The target is the epsilon subunit of the F0F1 ATP synthase from Caulobacteraceae, possibly a single domain of it, with the sequence MRLLITTPGAIVADHADITAVRAEDETGEFGVLPHHADLVTALSVSVVGWRHQDGRQGYCAVRGGLLTVSDGCEVAVATREAILGDDLGRLETVVKGRLTSEAEEERQARARAEHLRVQAIRQMIGFLRPQASSGGRDRP
The binder is a nanobody of 116 residues, numbered sequentially along the chain, and its starting sequence is QVQLQESGGGLVQPGGSLRLSCAASGDVSSILMIGWYRQSPGKQRELVATITHNGRTNHVYSVKGRFTISRENAKNAWYLQMNSLKPEDTGVYYCHALDYNLDSSWGQGTQVTVSS

Backbone model:
Amino acid sequence: MRLLITTPGAIVADHADITAVRAEDETGEFGVLPHHADLVTALSVSVVGWRHQDGRQGYCAVRGGLLTVSDGCEVAVATREAILGDDLGRLETVVKGRLTSEAEEERQARARAEHLRVQAIRQMIGFLRPQASSGGRDRP
Amino acid sequence: QVQLQESGGGLVQPGGSLRLSCAASGDVSSILMIGWYRQSPGKQRELVATITHNGRTNHVYSVKGRFTISRENAKNAWYLQMNSLKPEDTGVYYCHALDYNLDSSWGQGTQVTVSS
């Protein structure tokens, strides 16, 4: 099984001797094995782990991204930021402190945009009641 | 290490149903994911369905809507409910455990035969 991890500027990992992959999406941690069904999922801020045929393990912290499985043998991860490491526990600490803070800022910005959208809807509905509720540009 | 034991296989007519069981013992808290695999005569072992520790399921297209993987919350047991069985579903069905270190454990397998 092949594992390919990329950022917009680089190939971070490219291994053709992979026997298992561990990843995490919004529903939790999951595994990918050879002959896995085709999959497309959005990764959490998390650590991607893998095992080589010879038993060696690799790890990569990712700031979200997209994981795809195709043809039962190709796992591709596209992410904004990837940090290779050889110690799962240490890399999970990096994810918790560093990448989670950046993702939290993005989530807060997204929540602010959603709040503005809700306020715009409320303002259109409640213009007969002078309330300060108004929202963003995005409509559902 | 995790030890796995399958049961519930057998002979069934087309359109019939079976429920496979997988019982786990040993270091069961280390299980990341349970899978059911099958091996048809003359073919490679193929994935059928998976269930993660938190209950997320995945089913391959050929069994989607007919097979359902599930977990018994209070027990170290997992199930594959197989409905609308076809002759193509014939094979040895294996329970598989992937742990958080990505080590695999396999059961002995249970035979499922679908024939008229």
Every structure and every change in binding described here is computed; none has been measured.

The first trial makes the substitution R56Y in CDR2 of the starting nanobody, which serves as the first reference. Predicted binding is weaker, and the starting nanobody remains the reference. Neither version is placed reliably on the target by the model, so there are no dependable contacts to compare before or after the change. What the substitution does chemically is plain: a long, positively charged side chain gives way to an aromatic, uncharged one. The contacts cannot say why this is unfavorable.

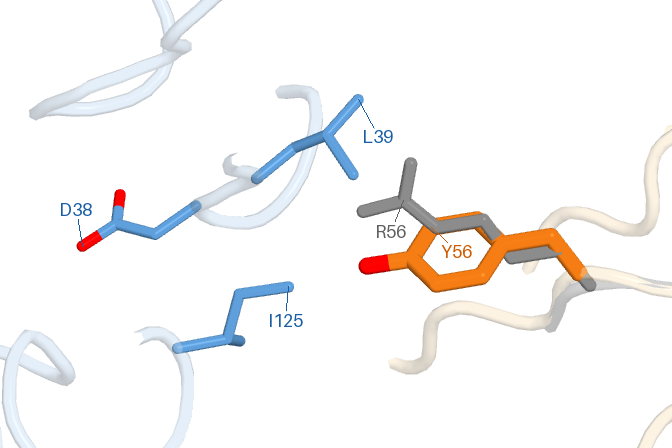
Close-up of R56Y, with the earlier binder laid onto the variant's pose: the old side chain is gray, the new one orange, and the target's Asp38, Leu39 and Ile125 are blue. Each close-up shows one of several predicted models, with close polar atoms joined by dashes; some don't hold up in repeat predictions, and the text doesn't count them.

Trial 2 introduces D103V in CDR3. The predicted effect is positive, and the variant becomes the reference. Asp103 has no reliably modelled contact in the starting design, whereas Val103 sits at the edge of the interface and makes only a marginal contact with the target's Arg51. The substitution removes a negative charge and leaves a small nonpolar side chain. So slight a contact does not account for the gain, and since Arg51 is positively charged, simple charge attraction would not have predicted it either.

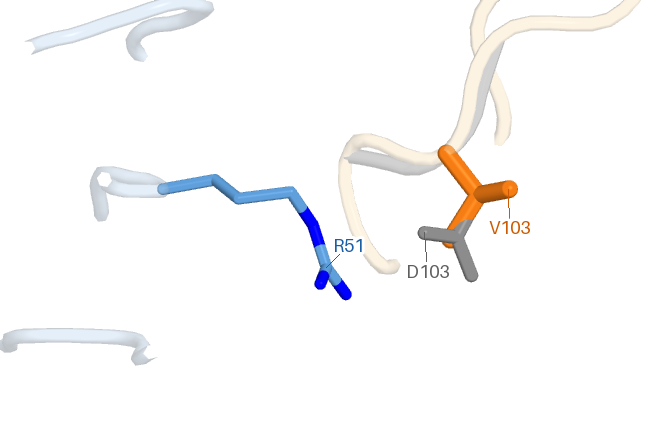
Close-up of D103V beside the target's Arg51.

In trial 3 the substitution is L32E, in CDR1. Predicted binding is far weaker, so the reference keeps Leu32. In the reference, Leu32 lies against the target's Arg22, Glu29 and Phe30. With Glu32, the model no longer finds a dependable placement, and those contacts cannot be counted on. A likely reason is that a charged side chain is a poor replacement for a nonpolar one against the aromatic ring of Phe30.

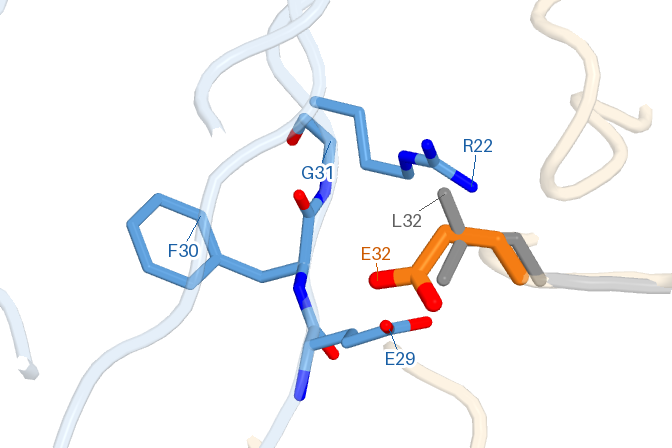
Close-up of L32E, with the target's Arg22, Glu29, Phe30 and Gly31.

Trial 4 makes the substitution T52S in CDR2. Predicted affinity is higher, and Ser52 is carried forward in the new reference. Thr52 rests against the target's Phe30; Ser52 does the same, and its side chain also hydrogen-bonds to the backbone of the target's Gly31. Other binder residues shift as well. Leu32 now also touches Gly31, while Asn54 packs against the target's Thr27 and bonds to its side chain instead of its backbone. Leu98 gives up its contact with the target's Ala20. The smaller serine, which keeps the hydroxyl but drops a methyl group, may fit more closely here.

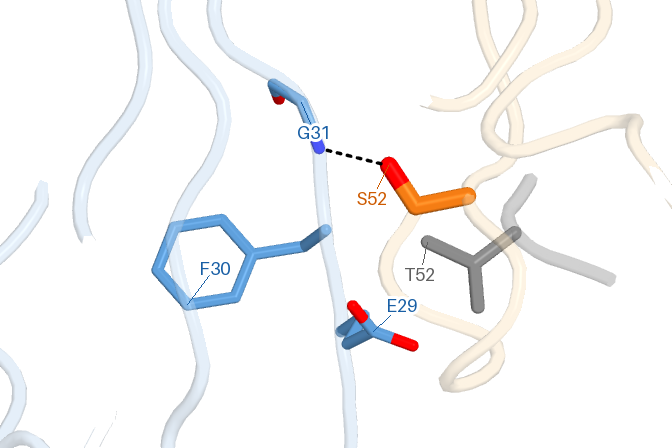
Close-up of T52S, with the target's Glu29, Phe30 and Gly31.

Trial 5 combines N54Q + R56M, both in CDR2. The pair is predicted to bind far more weakly, and the reference is unchanged. In the reference, Asn54 hydrogen-bonds to the target's Thr27, packs along the stretch from Thr27 to Phe30, and pairs backbone to backbone with Glu29. Arg56 forms a salt bridge with the target's Asp25 and lies against Leu39. Neither new residue has a dependable contact, because the variant as a whole has no reliable placement. Methionine carries no charge and cannot replace the salt bridge, which may contribute to the loss, but the trial does not separate the two substitutions.

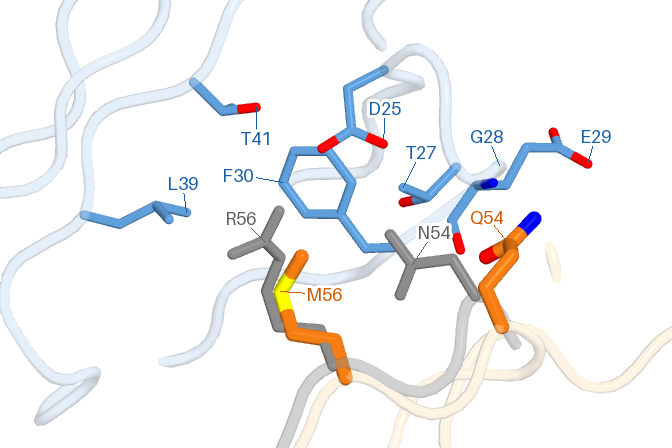
Close-up of N54Q + R56M, with the variant laid onto the earlier design's pose and the target's Asp25, Thr27, Gly28, Glu29, Phe30, Leu39 and Thr41 shown.

Trial 6 turns to CDR3 with L102G. Predicted binding is far weaker, and Leu102 stays in the reference. Leu102 packs against the target's Ala20, Val21, Arg22, Trp50 and Arg51, and its backbone hydrogen-bonds to Arg51. With Gly102 the model offers no trustworthy pose. Glycine has no side chain to cover this surface, so the loss of nonpolar contact is a reasonable explanation.

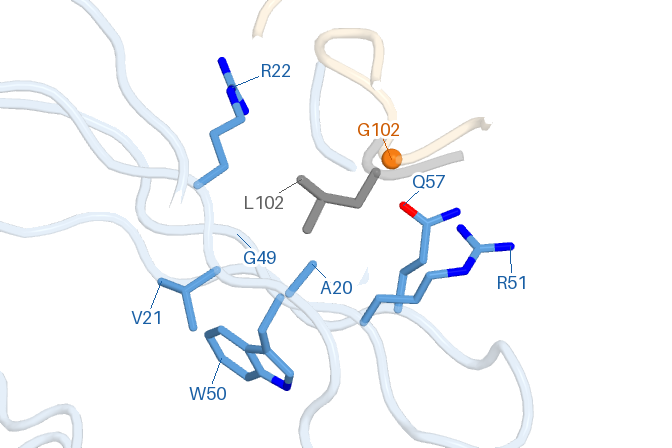
Close-up of L102G, with the target's Ala20, Val21, Arg22, Gly49, Trp50, Arg51 and Gln57.

The substitution in trial 7 is N58Y, at the far end of CDR2. The predicted effect is negative, and the reference retains Asn58. There, Asn58 packs against the target's His36 while its side chain hydrogen-bonds to the backbone of Ala37. Tyr58 touches more of the target, lying against His35, His36 and Ala37, but its side chain bonds to the backbone of His35 instead. The broader contact therefore does not explain the weaker prediction. The bulk of tyrosine may carry a cost that the contacts do not show.

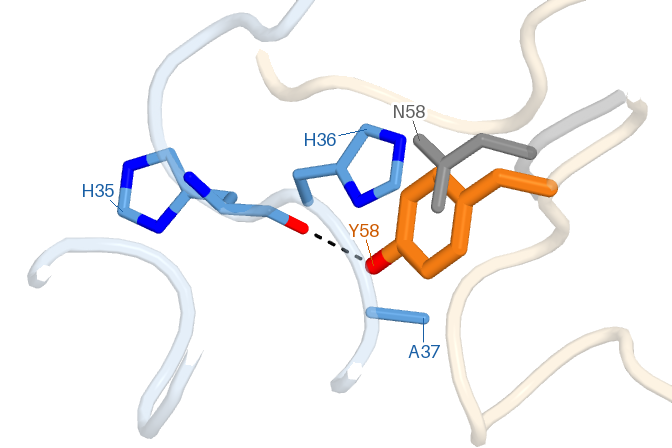
Close-up of N58Y, with the target's His35, His36 and Ala37.

Trial 8 pairs L32I + R56L, one substitution in CDR1 and the other in CDR2. Predicted affinity is far lower, and neither is carried forward. In the reference, Leu32 packs against the target's Arg22, Glu29, Phe30 and Gly31, and Arg56 holds its salt bridge with Asp25 while resting on Leu39. The variant has no reliable pose in which to find replacements for these contacts. Isoleucine is as nonpolar as leucine, whereas leucine at position 56 removes a charge, so the lost salt bridge may matter. Even so, the trial cannot assign the loss to either change.

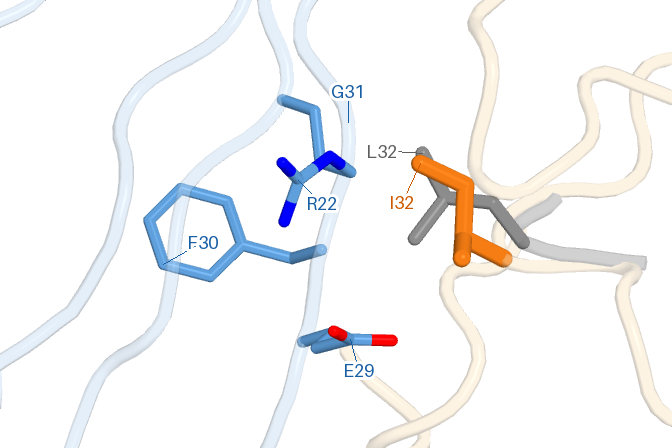
Close-up of L32I, with the target's Arg22, Glu29, Phe30 and Gly31.

Trial 9 returns to CDR3 with L102A. Predicted binding is far weaker, and the reference stands. The contacts at stake are those of Leu102 with the target's Ala20, Val21, Arg22, Trp50 and Arg51, together with the backbone hydrogen bond to Arg51. None can be relied on with Ala102, for which the model gives no dependable placement. Alanine is nonpolar but short, which suggests that this position needs size as well as nonpolar character.

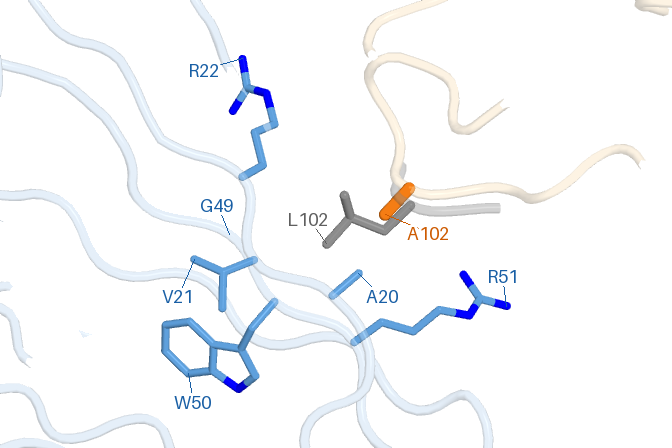
Close-up of L102A, with the target's Ala20, Val21, Arg22, Gly49, Trp50 and Arg51.

In trial 10, Y100F + L102F are made together in CDR3. The predicted effect is positive, and both phenylalanines enter the reference. Phe100 packs against the target's Arg22 and Glu29, just as Tyr100 did. Phe102 keeps all the contacts of Leu102, including the backbone hydrogen bond to Arg51, and extends its packing to Gly49 and Gln57. The larger aromatic side chain at 102 probably covers more of the target, but because the two arrive together, the gain cannot be credited to either one.

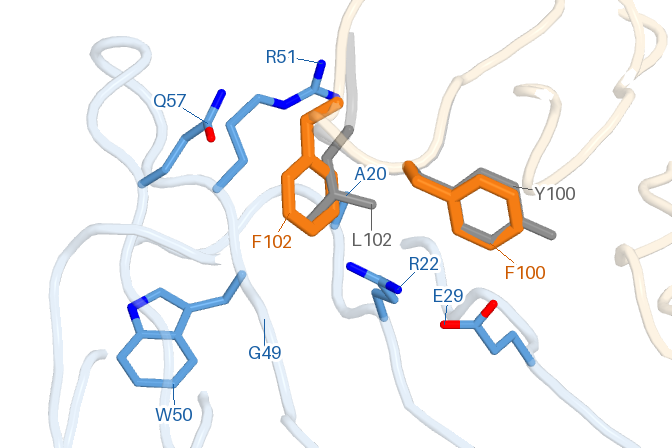
Close-up of Y100F + L102F, with the target's Ala20, Arg22, Glu29, Gly49, Trp50, Arg51 and Gln57.

Trial 11 joins N58S in CDR2 + L98P in CDR3. Predicted binding is weaker, and the reference keeps Asn58 and Leu98. Ser58 reproduces what Asn58 does, packing against the target's His36 and hydrogen-bonding through its side chain to the backbone of Ala37. Leu98 has only marginal contact with the target's Ala20 and Arg51, and Pro98 has no lasting contact at all. Proline also restricts the backbone, which could disturb the loop, but the trial does not show which substitution is responsible.

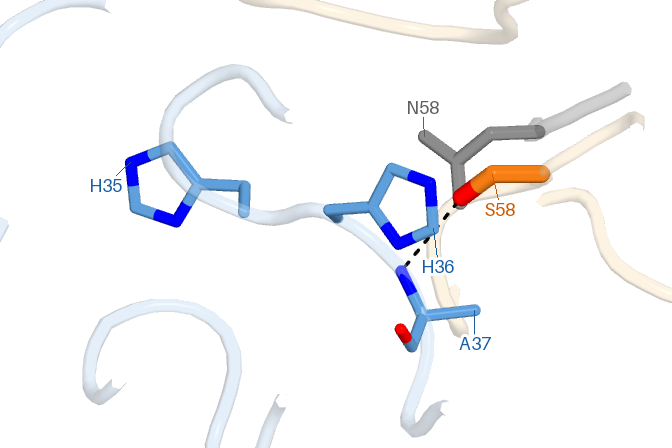
Close-up of N58S, with the target's His35, His36 and Ala37.

Trial 12 places an acidic residue in CDR3 through S104D. Predicted affinity is higher, and Asp104 becomes part of the reference. Ser104 only grazes the target's Arg51, while Asp104 forms a salt bridge with it. The attraction between opposite charges offers a straightforward likely reason for the improvement.

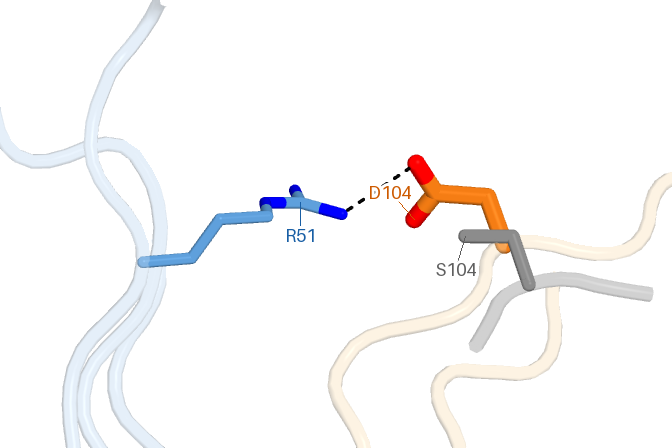
Close-up of S104D beside the target's Arg51.

Trial 13 changes CDR2 with N54G. Predicted binding is about the same, and the reference continues with Asn54. In the reference, the side chain of Asn54 hydrogen-bonds to the target's Asp25 and Thr27 and to the backbone of Gly28, and it packs along the stretch from Thr27 to Phe30. Gly54 loses all of this and keeps only the backbone-to-backbone hydrogen bond with Glu29. Elsewhere, the binder's Leu47 gains packing against the target's Leu33. The many contacts of the asparagine side chain thus appear to add little on balance, perhaps because polar groups give up water when they are buried.

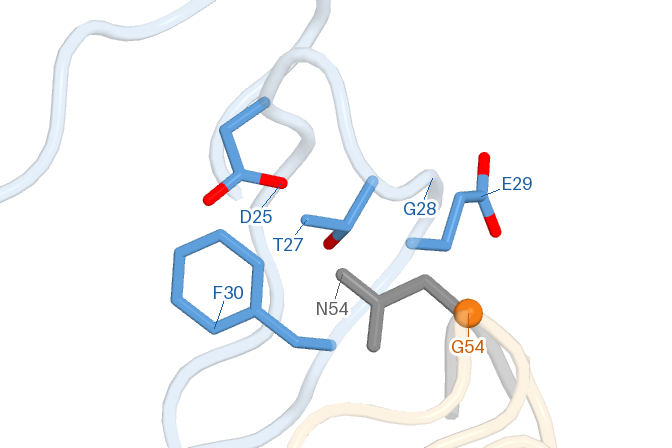
Close-up of N54G, with the target's Asp25, Thr27, Gly28, Glu29 and Phe30.

Trial 14 makes the substitution S52K in CDR2. The result is a far weaker predicted interaction, and Ser52 remains in the reference. Ser52 packs against the target's Phe30 and bonds through its side chain to the backbone of Gly31. With Lys52, the model cannot place the binder with confidence. Lysine is much longer than serine and carries a positive charge, so it probably does not fit where a small side chain sits close to the target.

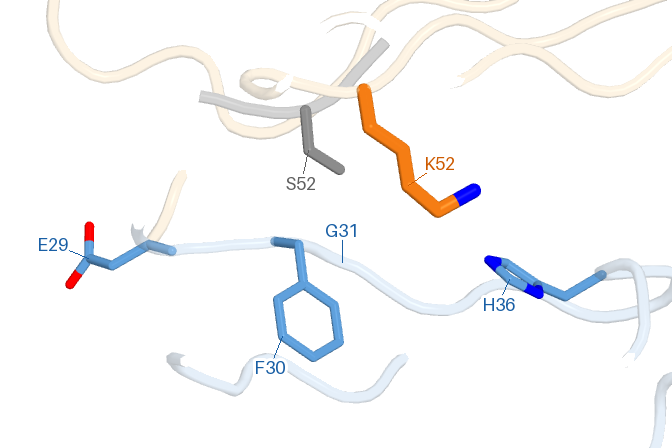
Close-up of S52K, with the target's Glu29, Phe30, Gly31 and His36.

In trial 15 the substitution is N54L, again in CDR2. Predicted affinity is far lower, and the reference still has Asn54. Leu54 packs only against the target's Gly28; the hydrogen bonds of Asn54 to Asp25, Thr27 and the backbone of Gly28 are gone, as is the backbone pairing with Glu29. The neighbors change too: Ser52 loses its bond to the backbone of Gly31, and Arg56 gains a hydrogen bond to Thr27 but leaves Leu39. A nonpolar side chain is probably out of place among these polar partners.

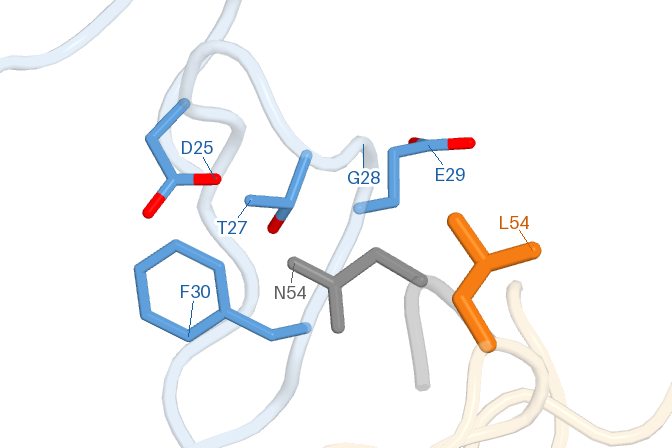
Close-up of N54L, with the target's Asp25, Thr27, Gly28, Glu29 and Phe30.

Trial 16 substitutes one nonpolar residue for another in CDR3, L98I. Predicted binding is essentially unchanged, and Leu98 stays in the reference. Leu98 lies at the margin of the interface, with faint contacts to the target's Ala20, Leu33 and Arg51. Ile98 keeps those to Ala20 and Arg51 and loses the one to Leu33. Since the two side chains are alike in size and polarity, and neither touches the target much, a neutral result is unsurprising.

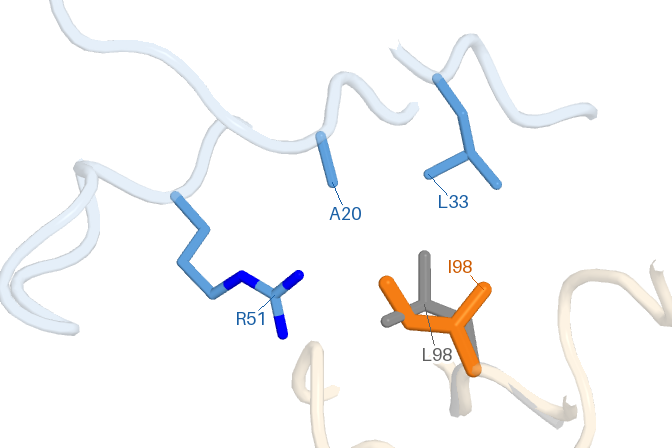
Close-up of L98I, with the target's Ala20, Leu33 and Arg51.

Trial 17 makes the substitution F102A in CDR3. The predicted effect is negative, and the reference keeps Phe102. Phe102 packs against the target's Ala20, Val21, Arg22, Gly49, Trp50, Arg51 and Gln57. Ala102 retains the backbone hydrogen bond to Arg51 but packs against Arg51 alone. The backbone of Phe100 also loses its hydrogen bond to Arg22, although Leu47 gains packing against the target's Leu33. The likely cause is the loss of a large nonpolar surface, which a preserved backbone bond does not make up for.

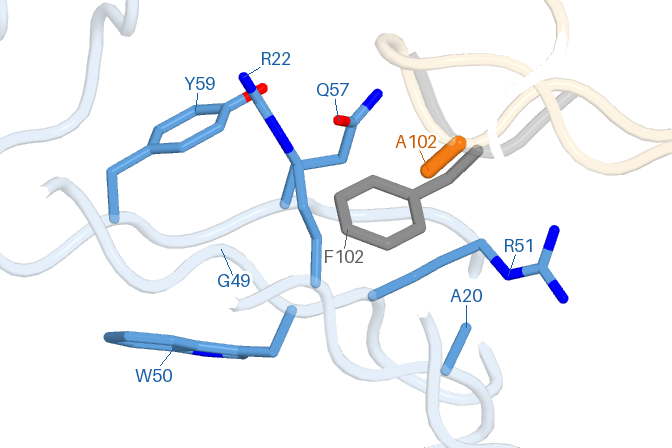
Close-up of F102A, with the target's Ala20, Arg22, Gly49, Trp50, Arg51, Gln57 and Tyr59.

Trial 18 brings S52H to CDR2. Predicted binding is weaker, and the reference retains Ser52. His52 still packs against the target's Phe30, adds packing against Gly31, and keeps a side-chain hydrogen bond to the backbone of Gly31. Meanwhile, Asn54 loses its bond to the backbone of Gly28. The local contacts of His52 do not explain the decline; the larger ring may crowd its surroundings, as the change at Asn54 hints.

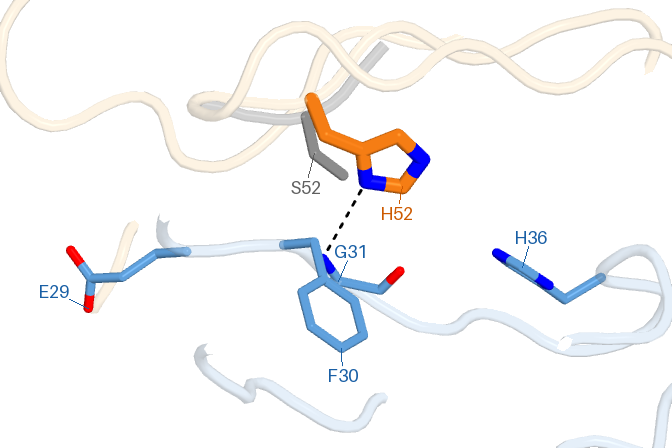
Close-up of S52H, with the target's Glu29, Phe30, Gly31 and His36.

The best design is therefore the reference that emerged from trial 12, carrying T52S + Y100F + L102F + D103V + S104D relative to the start. Its predicted binding is far stronger than that of the starting nanobody, and the model now places it with confidence. Its sequence is QVQLQESGGGLVQPGGSLRLSCAASGDVSSILMIGWYRQSPGKQRELVATISHNGRTNHVYSVKGRFTISRENAKNAWYLQMNSLKPEDTGVYYCHALDFNFVDSWGQGTQVTVSS

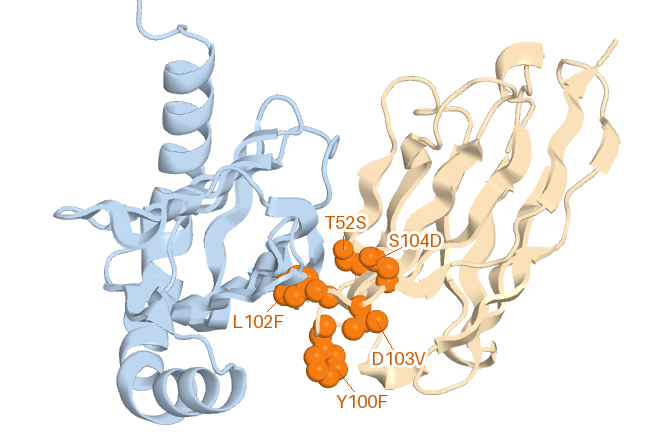
The whole final complex, with the target pale blue, the binder pale orange, and the side chains that differ from the start shown as orange spheres.

Taken together, the predictions favor a binder that covers the nonpolar parts of this target while answering its charges and exposed backbone. In CDR3, position 102 calls for a large nonpolar side chain against Ala20, Val21, Arg22, Gly49, Trp50, Arg51 and Gln57. Glycine and alanine are both predicted to be costly there; phenylalanine reaches further than leucine, though its gain came together with Y100F. At position 104, an aspartate suits the target's Arg51. That preference does not extend to the adjacent position 103, where valine is predicted to do better than aspartate for reasons the contacts leave open. Position 98 lies at the margin and accepts leucine or isoleucine equally.

In CDR1, the predictions favor leucine at position 32, against Arg22, Glu29, Phe30 and Gly31. Glutamate is strongly disfavored; isoleucine was tried only alongside the loss of Arg56, so its own effect is unknown. In CDR2, position 52 favors a small hydroxyl-bearing side chain, with serine ahead of threonine, and both histidine and lysine are best avoided. Position 54 accepts asparagine or glycine but not leucine, which suggests preserving the backbone pairing with Glu29 and keeping nonpolar bulk away. Glutamine there remains unresolved because it was tried only with R56M.

Arginine is the favored choice at position 56, where it can pair with the target's Asp25. Every replacement accompanied a weaker prediction, but the methionine and leucine variants carried a second change, and tyrosine was tried before there was a reliable pose. At position 58, asparagine is preferred to tyrosine, while serine preserves the same contacts and remains untested on its own. The broader lesson is that more contact does not always mean stronger predicted binding: on this target, the size and character of each side chain must suit its particular place.